# Tuning a nanobody against anthranilate phosphoribosyltransferase

The target is anthranilate phosphoribosyltransferase, or possibly one domain of it: MLTAIVLIDTAPDVIPEVAETVAGLAGVSEVYSVTGRADLVAIVRVRDHDKLADVIADGISKVPGVVRTETLLAFRAYSQVDLEQAFEIGLED

The starting binder is a 122-residue nanobody: QVQLVETGGGLVQPGGSLRLSCTASGFTFNDLVSYWVRQAPGKGLEWLSGINDDGSLKSYARSVKGRFTISRDNAKNTLYLQMNSLQPDDTAVYFCVKFGFDYVRLTTYDYWGQGTQVTVSS

Predicted starting complex, target first:
């Protein structure tokens, strides 16, 4: 499972419309309206790299009102759930 | 090299209509989301409308919704803006904008036309 964090700049009049459209795209798990350097942040989760490019290039970046995207590829997640799952596997016999 | 050429501007009286065209060479519209943007004298850029690659999704700024219609003809590599009920404050240079996608950087970057002047005056 690959995860990417996509920073989205929108045209100013259409932030809610863009957010709703992006949230409905396959591969997009969550969309947040944020403060700071971007208007929206989308969390993309897909099985392989080819699917990641499809979601970002053919999906998010083609939503009318999206004026810029920037993608941060996630290399490692830090969560208590991941630690517990790995520990359970390691306890096997 | 991508070249975007806008045509169809000119002088029109209030309440009139114009249809702007934007033709691309060097790349096709099929891959790109496309926008119309304008700049009135002494003012900043104002985003007006956008359309996705196959034309199935369109969006409009509140200032032009109901008066302007965006469309595309991918066979002719051409983007259109039908402008109805034009008023003097629609006077501006109108630009066609297209966004390319960099598959290495996973980001967008833009291509701009030269602009076409629209003047609405009595």
């Amino acid at each position: 499972m690959l995860t990417a964090i996509v920073l989205i700049d929108t045209a100013p009049d259409v932030i809610p419309e863009v957010a709703e459209t992006v949230a409905g795209l396959a591969g997009v798990s969550e969309v947040y309206s944020v403060t700071g350097r971007a208007d929206l942040v989308a969390i993309v989760r897909v099985r392989d790299h080819d699917k990641l490019a499809d979601v970002i290039a053919d999906g998010i970046s083609k939503v009318p009102g999206v004026v810029r995207t920037e993608t941060l590829l996630a290399f490692r997640a830090y969560s208590q759930v991941d630690l517990e799952q790995a520990f359970e596997i390691g306890l096997e016999d | 090299q991508v070249q975007l050429v806008e045509t169809g501007g000119g002088l029109v009286q209030p309440g009139g209509s114009l249809r702007l065209s934007c033709t691309a060479s060097g790349f096709t519209f099929n891959d790109l989301v496309s926008y119309w943007v304008r700049q009135a004298p002494g003012k900043g850029l104002e985003w007006l409308s956008g359309i996705n690659d196959d034309g199935s999704l369109k969006s409009y700024a509140r200032s032009v919704k109901g008066r302007f219609t965006i469309s595309r003809d991918n066979a002719k590599n051409t983007l259109y803006l039908q402008m109805n009920s034009l008023q003097p404050d629609d006077t501006a240079v109108y630009f066609c904008v297209k966004f390319g996608f960099d598959y290495v950087r996973l980001t967008t970057y833009d291509y701009w036309g030269q602009g076409t002047q629209v003047t609405v005056s009595s």

The site centres on a target loop, Val63 to Val66, between a helix carrying Lys62 and a strand running from Val67 through Thr71. The nanobody's first two binding loops, CDR1 and CDR2, gather around target Lys62 and Pro64. Its third, CDR3, touches both helix and strand, while its framework reaches target Ala11, Asp13 and Val14.

Numbering is sequential along each chain and follows no antibody scheme. Every structure and binding verdict here comes from computation rather than experiment.

## Phe99Arg

In CDR3, Phe99 rests against target Val67. Compared with the starting design, the arginine variant's predicted binding is judged equivalent.

Arg99 still touches Val67 and hydrogen bonds to the target backbone at Val66 and Val67, but binder Tyr35 loses its bonds to Gly65 and Val66. Gain and loss may cancel, and Phe99 stays.

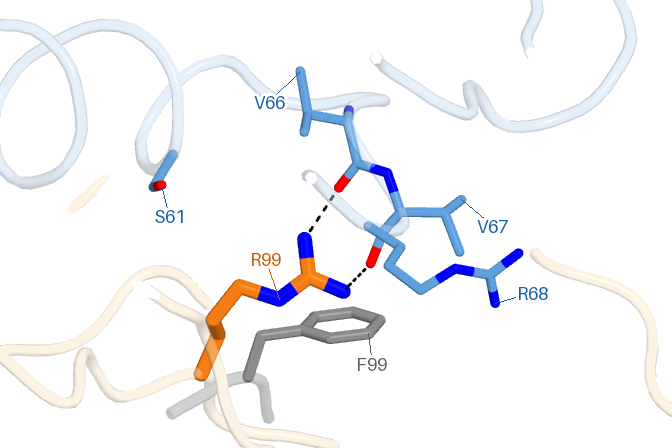
Phe99Arg beside target Val66 and Val67, with the old side chain gray, the new one orange and target residues blue. Dashes in these pictures mark polar contacts in a single prediction; the discussion ignores those that don't recur across predictions.

## Leu57Tyr

Leu57, in CDR2, lies against target Pro64. Modelling tyrosine here suggests poorer binding.

No reliable pose emerges, so the new contacts are unknown. The ring may be too bulky for this spot, and leucine is retained.

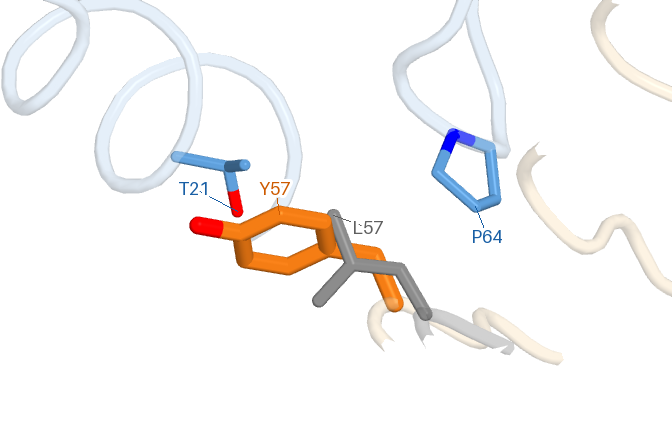
Leu57Tyr with target Thr21 and Pro64.

## Asn52Asp

Asn52 is another CDR2 contact with target Pro64. Under Asn52Asp, the predicted affinity moves downward.

The variant cannot be placed with confidence and is dropped. Since the two side chains are nearly the same shape, the likely cost is a negative charge beside a nonpolar ring.

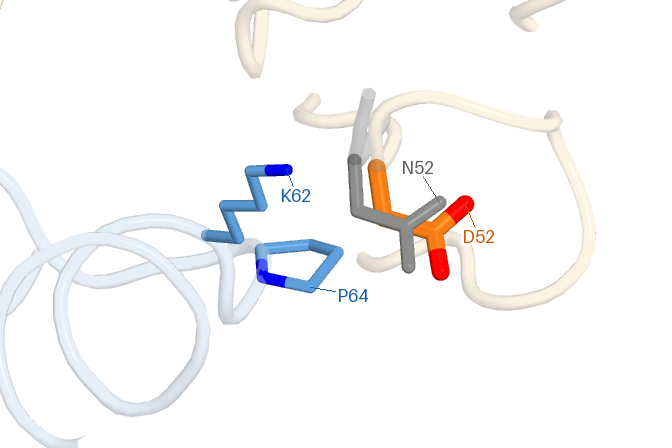
Asn52Asp with target Lys62 and Pro64.

## Lys58Val

Lys58, also in CDR2, only grazes target Pro64. On this prediction, valine would make binding no different.

Val58 is just as peripheral, which probably explains why losing the charge matters so little. The change is not kept.

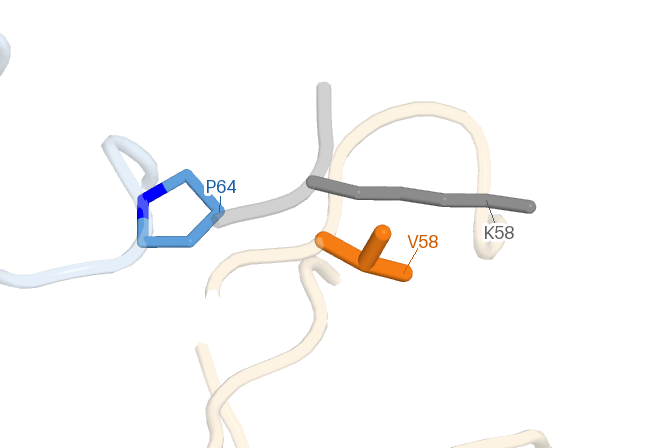
Lys58Val near target Pro64.

## Asp53Arg

CDR2's Asp53 forms a salt bridge with target Lys62. Arginine is expected to make the binder inferior to the best design so far.

The bound arrangement is uncertain, but reversing the charge would plausibly turn attraction to the lysine into repulsion. Asp53 stays.

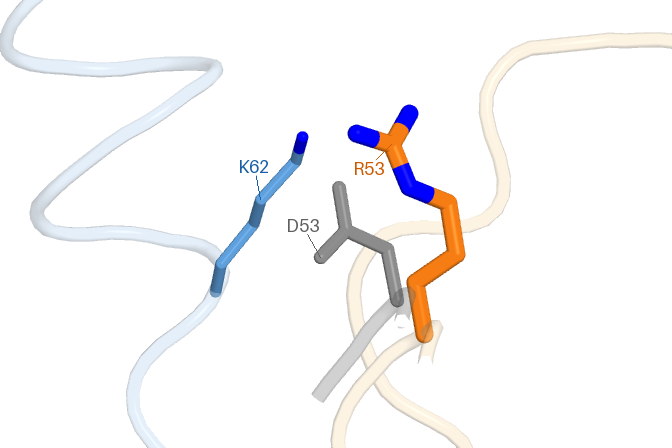
Asp53Arg beside target Lys62.

## Leu57Phe

This variant replaces the binder's Leu57, against target Pro64, with phenylalanine. The modelled complex appears less stable than the best design so far.

Again there is no dependable pose, and leucine remains. Phenylalanine lacks tyrosine's hydroxyl yet also loses ground, pointing to the ring's size or shape as the shared problem.

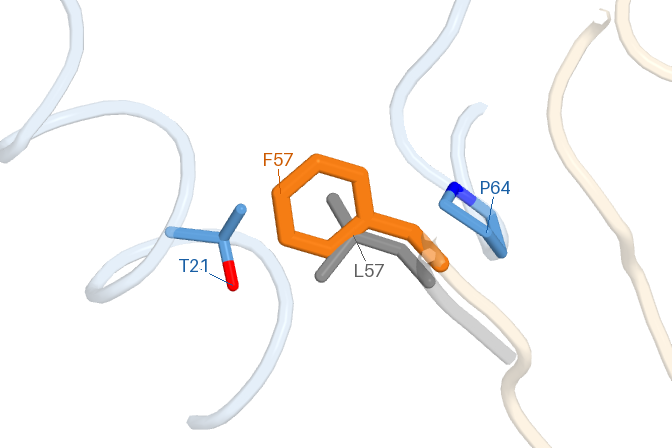
Leu57Phe with target Thr21 and Pro64.

## Ser59Met

Ser59, in CDR2, touches target Pro64 and hydrogen bonds to its backbone. Against the best design so far, the methionine variant's computed binding is judged better.

Met59 gives up that bond but reaches target Val14, Glu17 and Val18 while still touching Pro64. Covering this largely nonpolar patch seems to outweigh both the lost bond and binder Tyr35's lost hold on target Gly65. Ser59Met is carried forward.

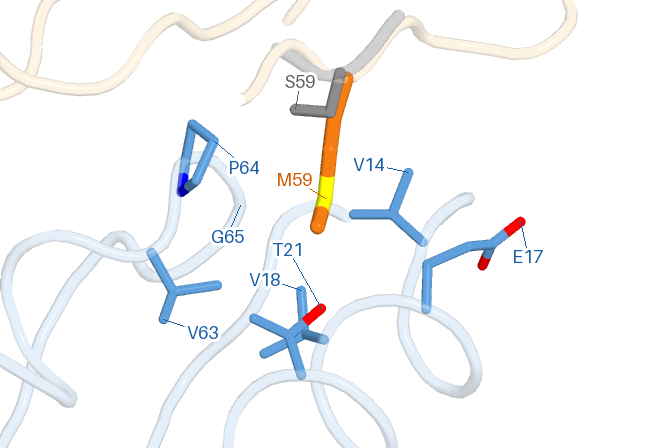
Ser59Met among target Val14, Glu17, Val18 and Pro64.

## Gly50Lys

Gly50, in CDR2, makes only faint contact with target Pro64. The prediction for lysine suggests far poorer binding.

No convincing pose is found. Glycine probably leaves room for the target loop to approach, room that a long, charged side chain would take away. Gly50 stays.

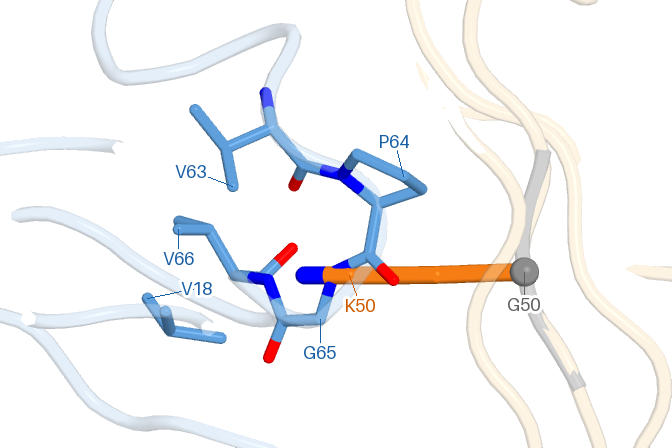
Gly50Lys laid onto the earlier design's pose, near target Pro64, Gly65 and Val66.

## Tyr35Trp and Phe99Leu

Tyr35, in CDR1, touches target Pro64, Val66 and Val67 and hydrogen bonds to the Val66 backbone. CDR3's Phe99 also leans on Val67. Under Tyr35Trp and Phe99Leu together, predicted affinity moves sharply upward.

Trp35 keeps the Val67 contact and bonds to the Pro64 backbone, Leu99 merely brushes Val66, and binder Tyr103 loses touch with target Ala53. These contacts do not explain so large a gain, and this variant alone cannot divide the credit. Both changes are carried forward.

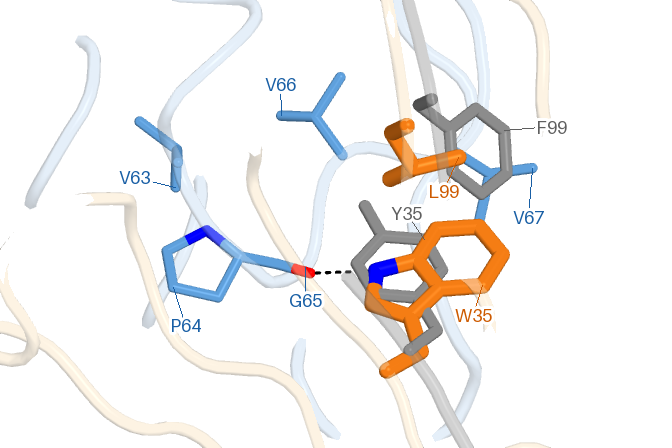
Tyr35Trp and Phe99Leu with target Val63 through Val67.

## Val33Trp and Thr107Asn

CDR1's Val33 sits against target Lys62 and Pro64, while CDR3's Thr107 now only skims target Thr69. On this prediction, Val33Trp with Thr107Asn would make binding much weaker.

The pair yields no trustworthy pose and is discarded. Crowding by tryptophan is plausible, but the asparagine could also be responsible.

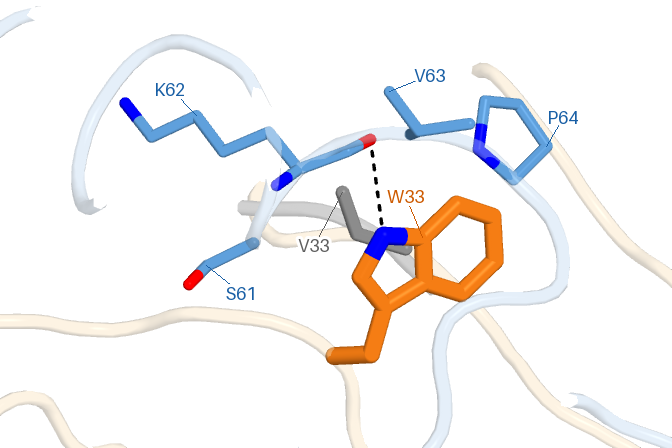
Val33Trp with target Ser61 through Pro64.

## Thr107Ser

Here binder Thr107, lightly touching target Thr69, changes alone. Serine is expected to leave binding on par with the best design so far.

Ser107 remains a marginal contact, so threonine's methyl group seems dispensable. Binder Leu106 gains a backbone hydrogen bond to target Thr71, and binder Thr108 meets target Ser61, without evident benefit. Thr107 stays.

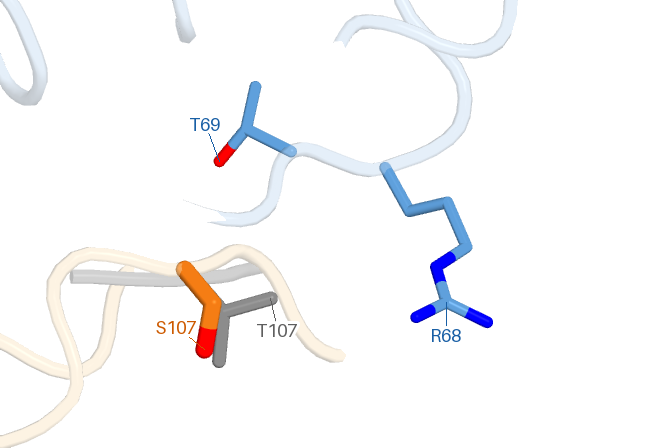
Thr107Ser near target Arg68 and Thr69.

## Met59Val

The binder's Met59 spans target Val14, Glu17, Val18 and Pro64. Carrying valine instead, the modelled complex appears far less stable.

Val59 reaches only Val14 and Pro64. Binder Trp35 also loses its bond to the Pro64 backbone, although binder Trp47 picks up target Gly65. With serine and valine both trailing methionine, the position seems to need reach as well as nonpolar character. Met59 is retained.

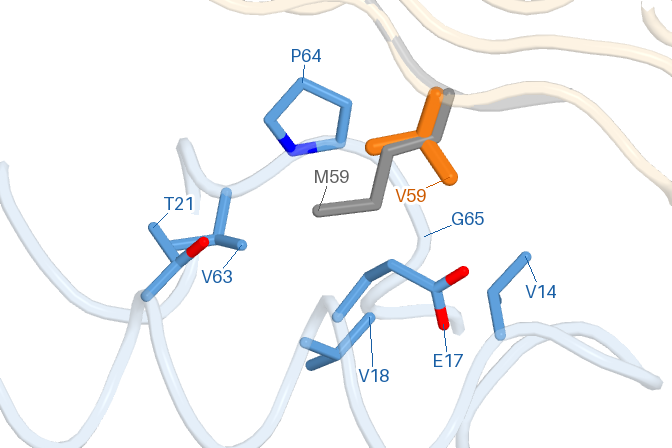
Met59Val among target Val14, Glu17, Val18 and Pro64.

## Leu99Asp

Leu99, in CDR3, has only a glancing contact with target Val66. The aspartate variant's predicted binding is judged worse than that of the best design so far.

Asp99 brushes target Ser61 and Val66 and forms no salt bridge. Partly shielding a carboxylate from water without a partner is a likely cost. Leu99 stays.

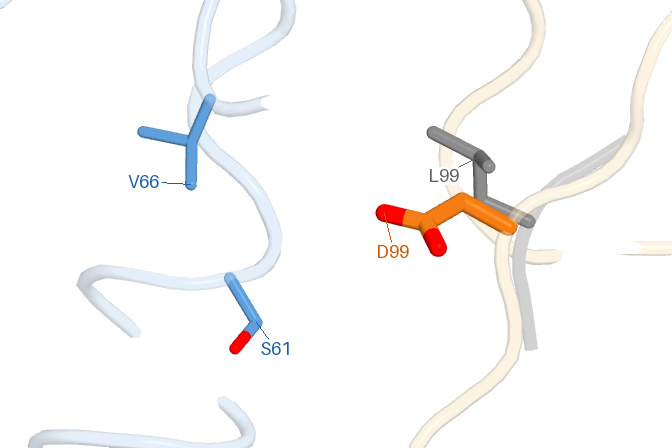
Leu99Asp near target Ser61 and Val66.

## Val33Ala

Binder Val33 contacts target Lys62 and Pro64. Modelling the smaller alanine suggests essentially unchanged binding.

Ala33 keeps Lys62, loses Pro64 and makes a backbone-to-backbone hydrogen bond with target Ser61. Binder Leu32 gains contact with Ser61 and Lys62, and binder Tyr103 regains target Ala53. However, binder Trp35 loses its Pro64 bond and binder Phe101 leaves Ser61. The rearrangements apparently balance, and Val33 is kept.

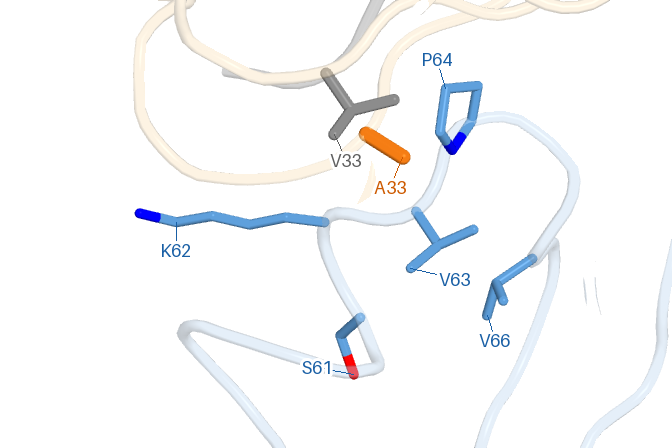
Val33Ala with target Ser61, Lys62 and Pro64.

## Gly50Val

Gly50, the CDR2 residue just within reach of target Pro64, becomes valine. Under this change, the computed affinity moves steeply downward.

As with lysine, the pose is unresolved. Valine is uncharged, so lack of space, or a backbone that needs glycine's flexibility, would better explain both results than charge does. Glycine remains.

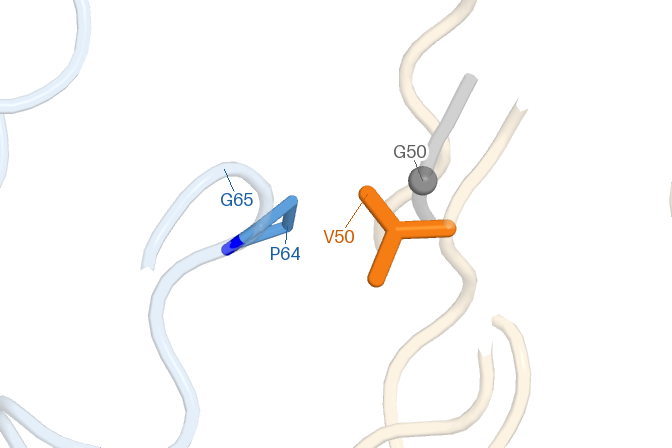
Gly50Val beside target Pro64 and Gly65.

## Trp35Tyr

Trp35, in CDR1, touches target Val67 and bonds to the Pro64 backbone. This variant restores tyrosine while keeping binder Leu99. On this prediction, the change would make binding stronger.

Tyr35 keeps the Val67 contact without the hydrogen bond. Leu99 now settles against Val67, and binder Leu32 meets target Ser61 and Lys62, so the smaller ring may let its neighbours fit more closely. The change is kept. It also separates the earlier pair: with tryptophan gone and the prediction better still, Phe99Leu appears to deserve the credit.

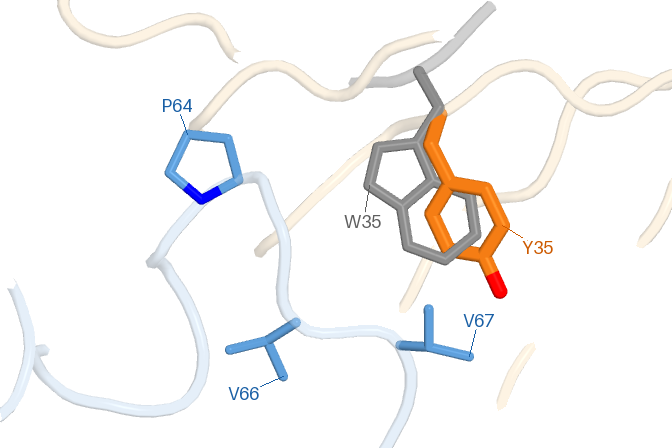
Trp35Tyr with target Pro64, Val66 and Val67.

## The resulting design

The best design overall carries Ser59Met and Phe99Leu. Its modelled interface is confident, and it is predicted to bind far better than the start.

Its sequence is: QVQLVETGGGLVQPGGSLRLSCTASGFTFNDLVSYWVRQAPGKGLEWLSGINDDGSLKMYARSVKGRFTISRDNAKNTLYLQMNSLQPDDTAVYFCVKLGFDYVRLTTYDYWGQGTQVTVSS

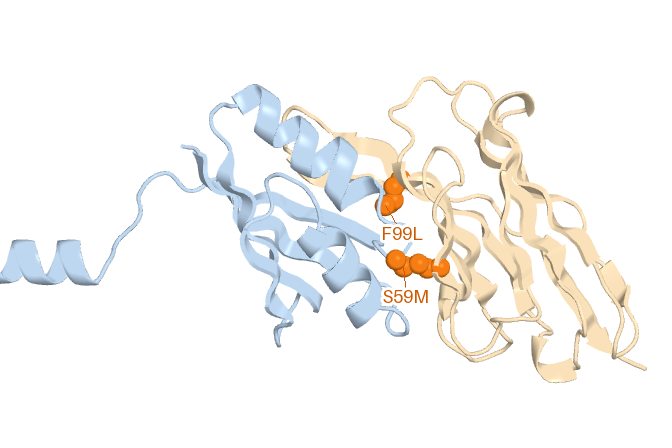
The whole final complex, with the target pale blue, the binder pale orange and the side chains changed by Ser59Met and Phe99Leu as orange spheres.

## What this target wants from a binder

The predictions favor a long, flexible, nonpolar side chain at binder position 59, where methionine bridges target Pro64 and the patch at Val14, Glu17 and Val18. Against target Val67, they favor leucine at binder position 99, paired with tyrosine at 35. At these positions, fit seems to count for more than extra hydrogen bonds.

They also favor keeping the binder's acidic Asp53 opposite target Lys62, and its tiny Gly50, neutral Asn52 and aliphatic Leu57 around Pro64. In the modelled CDR3, aromatic Phe101 and Tyr103 cover the target helix near Ala57, while residues 106 to 108 hydrogen bond along the strand at Thr69 and Thr71. Framework Trp47 and Arg62 hold the target loop from Ala11 to Val14. Of these helix, strand and framework contacts, only position 107 is varied, so the others' preferences remain open.

Binder Val33Ala, Lys58Val and Thr107Ser appear tolerated but bring no predicted gain. The predictions argue against adding bulk at binder position 50, a negative charge at 52 or 99, a positive charge at 53, an aromatic ring at 57 or a short side chain at 59.